# A minibinder for a Nannocystis CAP domain-containing protein

Target, a CAP domain-containing protein from Nannocystis: MSSETYGDSSAIELAIVPRSDPEPGRLAGITAAHNAVRAELNIAPLTWSPQVAAFAQAWADKLAEQGCVMQHRPYEGPDAQKYGENIFSSWGYAPSAVDVVADWASEAADYNAITDTCSGVCGHYTQVVWAASERLGCGMASCGDKEVWVCNYDPPGNIWGERPY

Starting binder: EPRIRNDDEYQAERLQDVFEDFVKEYRKENGLSGEELKEIHKLFRIVERDIFEEFFDGMSEEEMKKKAKDAFEKVIRKFYNR

Predicted starting complex, target first:
């Protein structure tokens, strides 16, 4: 039984580190998925923020303590909201980051950008494409077969009296 | 602090939570895969659009449960009529 020496071909391949998504684990690709939607409207891309992500993860963890309920951060108190927020939940399957953003973006079908009106639920989509938002951070947690995903946006979108774009 | 408009999301999110209770009970006897549950979620989002105009602030838990059951039945019909 023979073994090869360390360092020869391994060192060469280790010196080449391909670009990876900035998000940890299953959140990988969520910024790019947002930015694919935004690019269709010629809106500037979001950038991933570890600070905003830590904020989102903290809320996802609290939702998990309650069985992964879909509940936005409150306006007041120790858990008060500082950012825009989208929440996704699934039961019985494990979505990809692309799946989550696609679900939010599907609301585009009900949004009329000319009149800034909605014929259904549009707030997830309008936050995804909110032109003034610059930073994105997300977290997720699991409760048995249920998952909850939280994304926060800084500056917040969906401001009364303002249009997404 | 900015006023964030997400009122329509609140009722839709309540509906989804209750809808999933019906799916969970249904799965106990009907053998749905993860891929099938993903499709059911997508169908739910379509049905949700159709019924959202019936939502109102202060909707009781009983009213929400009735809407979720109606949505569930519509989703299941769409799923098996494929």
């Amino acid at each position: 039984m023979s073994s090869e020496t360390y360092g020869d071909s391994s060192a060469i391949e280790l010196a080449i580190v391909p670009r990876s998504d900035p998000e940890p684990g299953r959140l990988a690709g969520i910024t790019a998925a947002h930015n694919a939607v935004r690019a269709e409207l010629n809106i500037a891309p979001l950038t991933w923020s570890p600070q905003v992500a830590a904020f989102a993860q903290a809320w996802a963890d609290k939702l998990a303590e309650q069985g992964c309920v879909m509940q936005h951060r409150p306006y007041e108190g120790p858990d008060a909201q500082k950012y825009g927020e989208n929440i996704f939940s699934s039961w019985g399957y494990a979505p990809s980051a692309v799946d989550v953003v696609a679900d939010w973006a599907s609301e585009a079908a009900d949004y009329n950008a000319i009149t800034d009106t909605c014929s259904g639920v549009c707030g997830h989509y309008t936050q995804v494409v909110w032109a003034a938002s610059e930073r994105l951070g997300c977290g997720m947690a699991s409760c048995g077969d249920k998952e909850v995903w939280v994304c926060n946006y800084d500056p917040p979108g969906n401001i009364w009296g303002e249009r997404p774009y | 602090e900015p006023r964030i408009r997400n009122d329509d999301e609140y009722q839709a999110e309540r509906l989804q939570d209750v809808f999933e209770d019906f799916v969970k009970e249904y799965r106990k006897e009907n053998g749905l895969s993860g891929e099938e549950l993903k499709e059911i979620h997508k169908l739910f989002r379509i049905v949700e659009r159709d019924i959202f105009e019936e939502f109102f602030d202060g909707m009781s838990e009983e009213e929400m449960k009735k809407k979720a059951k109606d949505a569930f039945e519509k989703v299941i019909r769409k799923f098996y009529n494929r």

The binder's first helix lies along the target's Met70, His72 and Trp91, its second runs from Tyr93 past Asp99, Asp103, Glu107 and Asp110, and its N-terminal loop meets Trp160. All structures and binding outcomes here are computed, not measured. Every replacement is in the binder, and each design is compared with the working design, the best so far.

## The two helices

Do glycine in place of Glu13 and aspartate in place of Glu20 favour or disfavour binding? Glu13 touches target Met70 and hydrogen-bonds to His72 and His124; Glu20 lies against target Trp91 and forms a salt bridge with Lys146.

Result: They strongly disfavour predicted binding. Gly13 only grazes Met70, and Asp20 keeps Trp91 but loses Lys146. Shorter reach probably matters, though either replacement could be responsible.

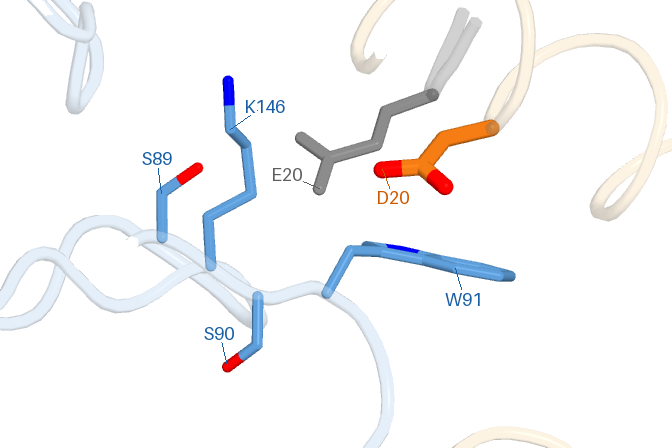
Aspartate in place of Glu20 near target Trp91 and Lys146, with the old side chain gray, the new one orange and target residues blue. Dashes in these pictures mark polar contacts in a single prediction; the text counts only contacts that most of the models share.

Does binding rise with asparagine in place of Asp17 and serine in place of Gly34? Asp17 contacts target Met70, hydrogen-bonds to its backbone and pairs with Lys146; Gly34 only brushes target Gly92 and Tyr93.

Result: Yes, predicted binding rises, and this becomes the working design. Asn17 keeps the Met70 contacts without the salt bridge, while Ser34 hydrogen-bonds to Gly92's backbone and meets Tyr93. Binder Arg27 also gains a salt bridge to target Asp145. Neither replacement can be credited alone.

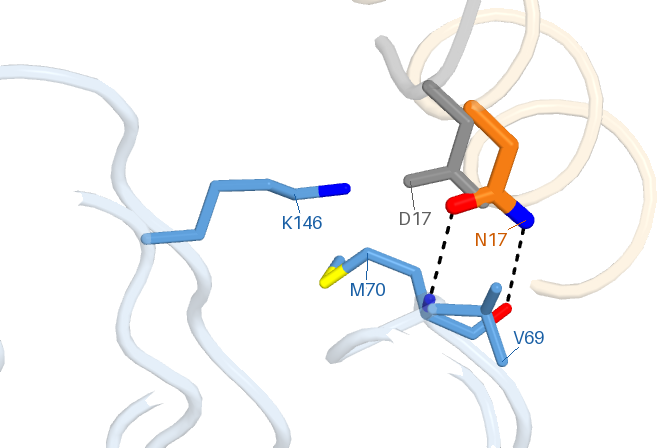
Asparagine in place of Asp17, near target Met70 and Lys146.

Is the effect of arginine in place of Tyr10 positive, negative or null? The tyrosine makes no lasting target contact.

Result: Positive for predicted affinity, and the replacement is carried forward. Arg10 lies against target His72 and Tyr75 and hydrogen-bonds to Tyr75, Gln81 and the Arg73 backbone. Its long side chain, rich in hydrogen-bond donors, likely suits this polar loop.

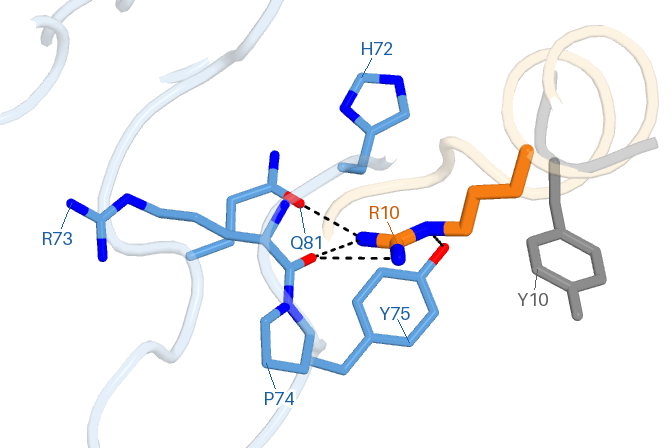
Arginine in place of Tyr10, near target His72, Arg73, Tyr75 and Gln81.

Could you tell me whether glutamate in place of Leu37 improves affinity? The leucine rests against target Gly92.

Result: No, predicted affinity drops sharply. Glu37 still meets Gly92 and even hydrogen-bonds to target Trp91. Partly burying a charge may cost more than that bond returns.

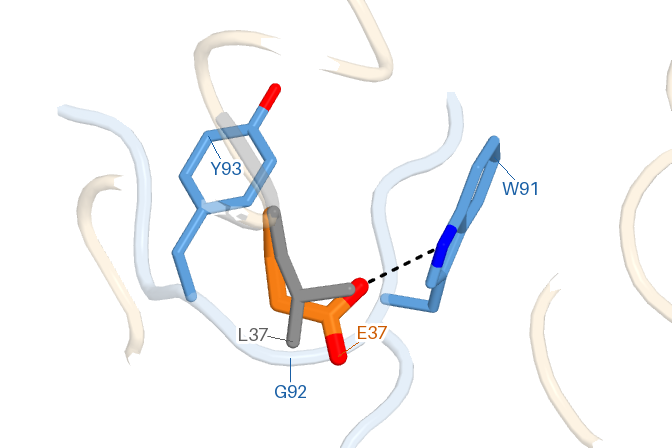
Glutamate in place of Leu37, near target Trp91, Gly92 and Tyr93.

## The N-terminal loop and the target's acidic patch

Would lysine in place of Arg3 hurt the binder's grip? Arg3 and target Trp160 share a hydrogen bond between their backbones.

Result: No, binding is expected to hold steady, and Arg3 stays. Lysine makes the same bond, which presumably depends little on the side chain.

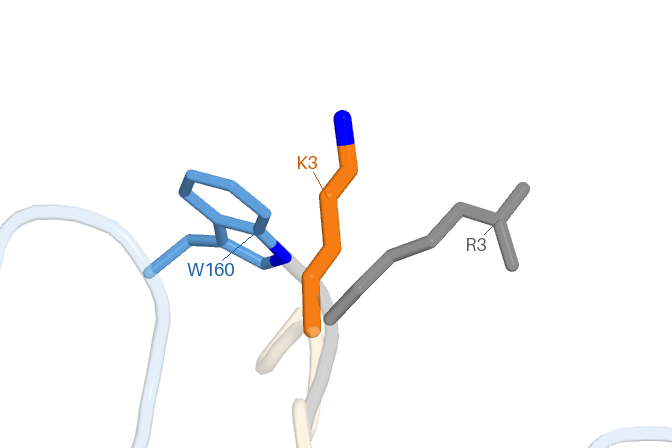
Lysine in place of Arg3, beside target Trp160.

Does serine in place of Arg45 favour or disfavour binding? The arginine lies against target Asp103 and Glu107, forms salt bridges with both and hydrogen-bonds to Asp103's backbone.

Result: It strongly disfavours modelled binding. Ser45 offers only a hydrogen bond to Asp103, apparently lacking the reach and charge this acidic patch calls for.

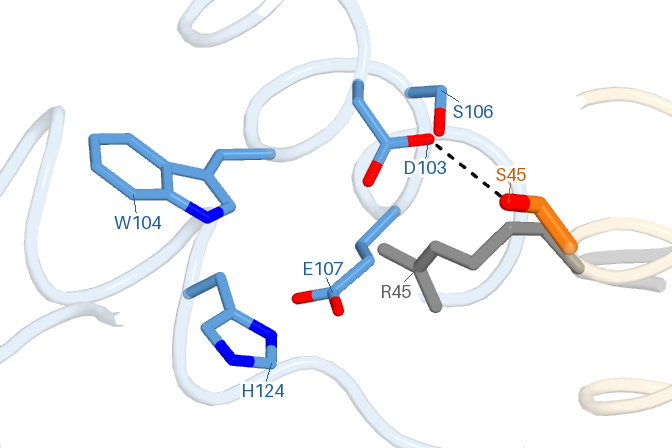
Serine in place of Arg45, near target Asp103 and Glu107.

Does binding rise with leucine in place of Pro2? The proline only skims target Ile159.

Result: No, predicted binding stays about flat, and Pro2 remains. Leucine makes equally little contact, so this position seems peripheral.

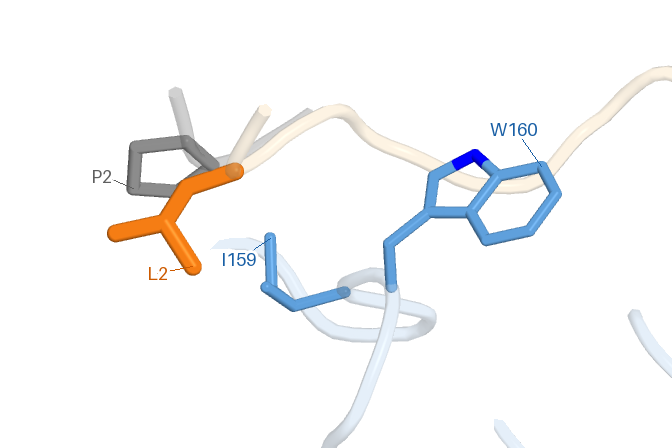
Leucine in place of Pro2, near target Ile159 and Trp160.

## Around target Val121, Trp91 and Tyr93

Is the effect of isoleucine in place of Ala12, together with alanine in place of Ile40, positive, negative or null? Ala12 sits against target Val121, and Ile40 against target Trp91.

Result: Strongly negative for computed affinity. Neither new residue keeps a stable target contact. Isoleucine may fit poorly at 12 and alanine may be too short at 40, but this design cannot separate the effects.

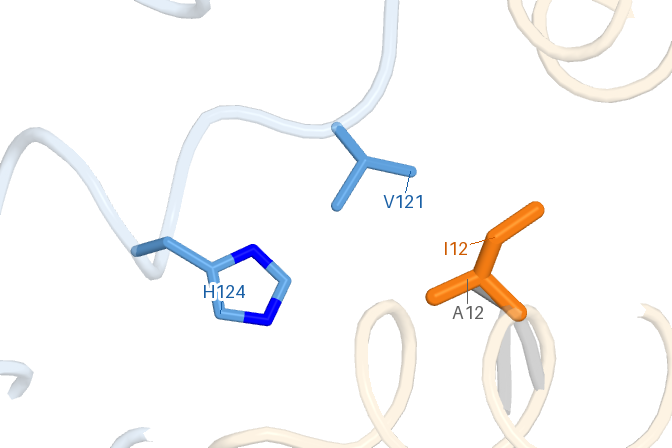
Isoleucine in place of Ala12, near target Val121 and His124.

Could you say whether asparagine in place of Lys38 improves affinity? The lysine lies along target Tyr93 and forms a salt bridge with Asp99.

Result: No, predicted affinity drops. Asn38 still touches Tyr93, which points to the missing salt bridge as a likely cause.

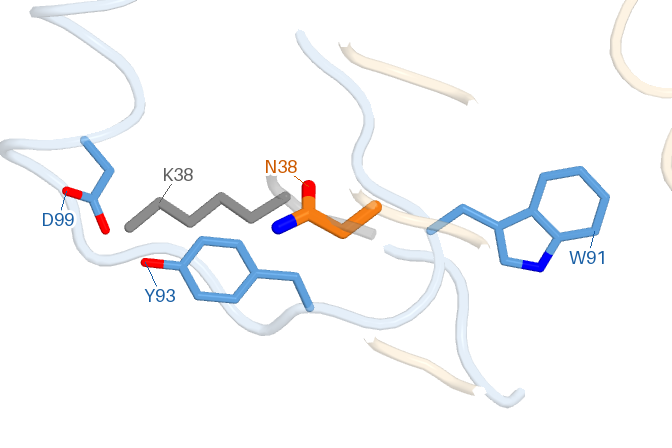
Asparagine in place of Lys38, near target Tyr93 and Asp99.

Would proline in place of Arg45, the partner of target Asp103 and Glu107, hurt the binder's grip?

Result: Yes, it is predicted to weaken binding greatly. Pro45 scarcely reaches Asp103 and makes no salt bridges. Lacking a backbone NH, proline may also disturb the helix.

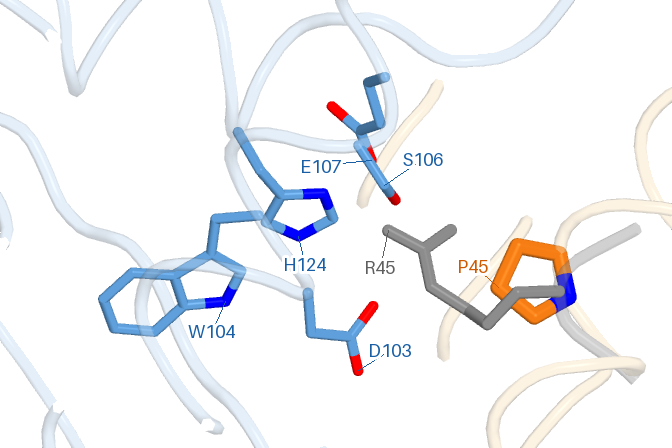
Proline in place of Arg45, near target Asp103 and Glu107.

Does alanine in place of Ser34 favour or disfavour binding? The serine touches target Tyr93 and hydrogen-bonds to Gly92's backbone.

Result: It does neither in the prediction, and Ser34 stays. Ala34 keeps the Tyr93 contact without the hydrogen bond, so that bond seems dispensable and is unlikely to explain the earlier gain with Asn17 and Ser34.

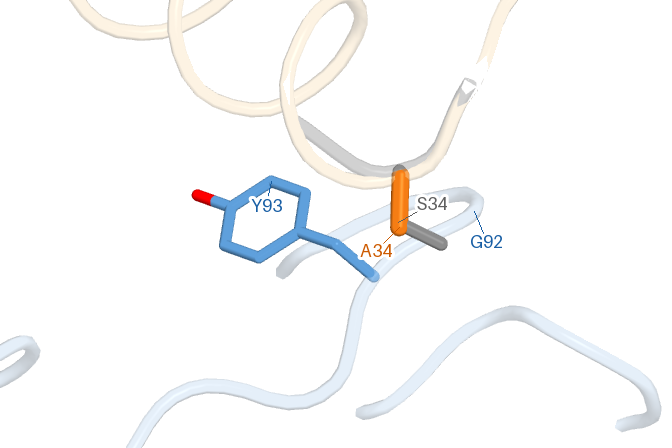
Alanine in place of Ser34, near target Gly92 and Tyr93.

Does binding rise with alanine in place of Ile40 alone? The isoleucine leans on target Trp91.

Result: No, predicted binding falls. Ala40 loses touch with the target, suggesting that nonpolar bulk helps here. The fall is smaller than with Ile12 included, so that replacement probably carries its own cost.

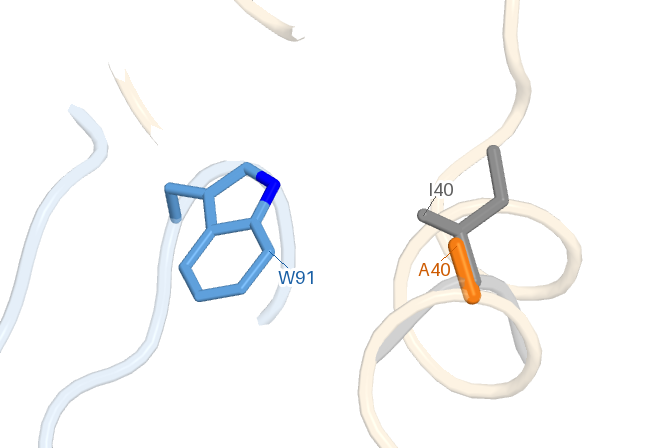
Alanine in place of Ile40, beside target Trp91.

## Target Asp103, Glu107 and Asp145

Is the effect of histidine in place of Arg45, which bridges target Asp103 and Glu107, positive, negative or null?

Result: Negative for predicted affinity, though less so than with serine or proline. His45 hydrogen-bonds to Asp103 but forms no salt bridge, probably because it is shorter and mostly uncharged.

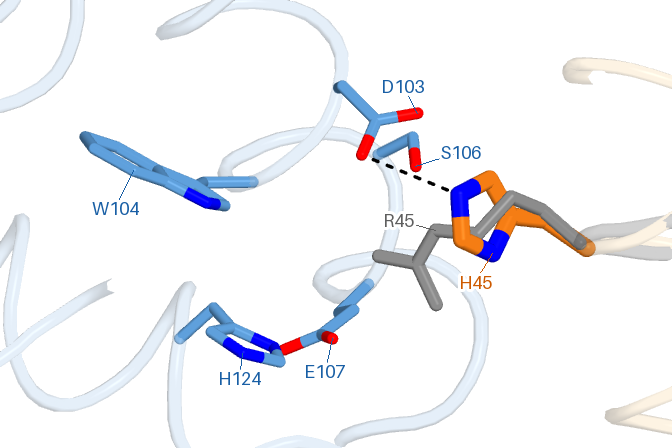
Histidine in place of Arg45, near target Asp103 and Glu107.

Could you tell me whether lysine in place of Arg27 improves affinity? The arginine forms a salt bridge with target Asp145.

Result: No, predicted affinity is steady, and Arg27 is retained. Lysine preserves the bridge, so either positive side chain appears to serve.

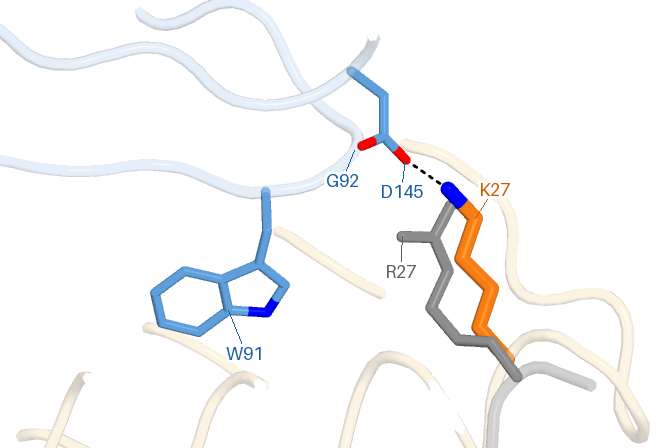
Lysine in place of Arg27, near target Trp91 and Asp145.

Would glutamine in place of Arg45, with its salt bridges to target Asp103 and Glu107, hurt the binder's grip?

Result: Yes, it is expected to weaken binding, much as histidine does. Gln45 hydrogen-bonds to Asp103 and leaves Glu107 untouched. A neutral donor seems unable to stand in for arginine's charge and reach.

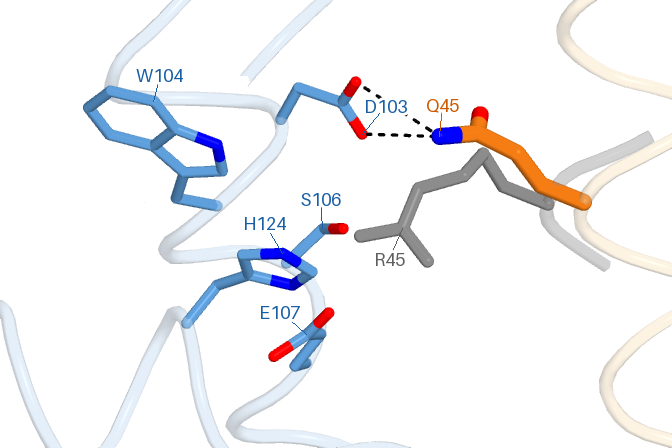
Glutamine in place of Arg45, near target Asp103 and Glu107.

Do isoleucine in place of Arg27 and methionine in place of Arg45 favour or disfavour binding? Arg27 pairs with target Asp145, and Arg45 with Asp103 and Glu107.

Result: They strongly disfavour predicted binding. The binder cannot be placed reliably on the target, so its new contacts are unknown. Losing both positive charges is a plausible cause, but each replacement's share is unclear.

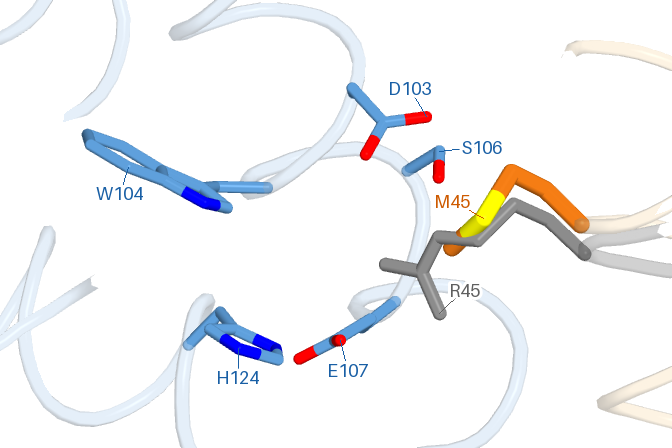
Methionine in place of Arg45, near target Asp103 and Glu107.

## What the target wants

The best design carries Arg10, Asn17 and Ser34. It has a confidently modelled interface and is predicted to bind far better than the starting binder.

Final sequence: EPRIRNDDERQAERLQNVFEDFVKEYRKENGLSSEELKEIHKLFRIVERDIFEEFFDGMSEEEMKKKAKDAFEKVIRKFYNR

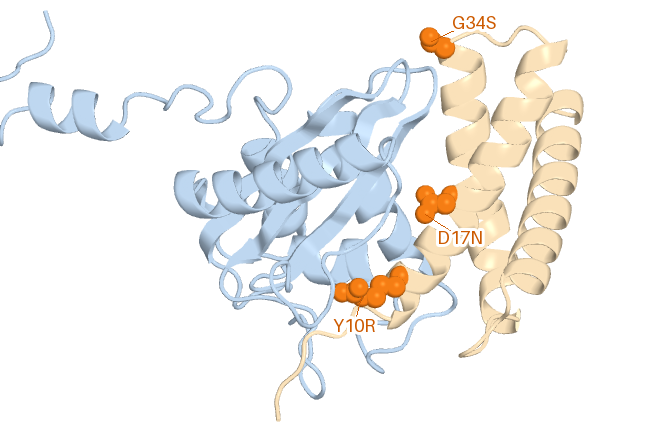
The final complex, with the target pale blue, the binder pale orange and side chains that differ from the start as orange spheres.

The predictions favour long, positive binder side chains: arginine at 45 for target Asp103 and Glu107, lysine at 38 for Asp99, arginine or lysine at 27 for Asp145, and arginine at 10 for the polar surface around Tyr75. Near target Trp91 and Gly92, they favour nonpolar bulk from binder Leu37 and Ile40, and near Val121 probably the small Ala12. Binder Glu13 and Glu20 are worth keeping, and Asn17 fits beside target Met70, though none of these is tested alone. Binder positions 2 and 3 tolerate the replacements tried, and 34 accepts serine or alanine.

The predictions argue against glutamate at binder position 37, trimming Ile40, shortening Glu13 and Glu20 together, and giving up the positive charge at 38 or 45.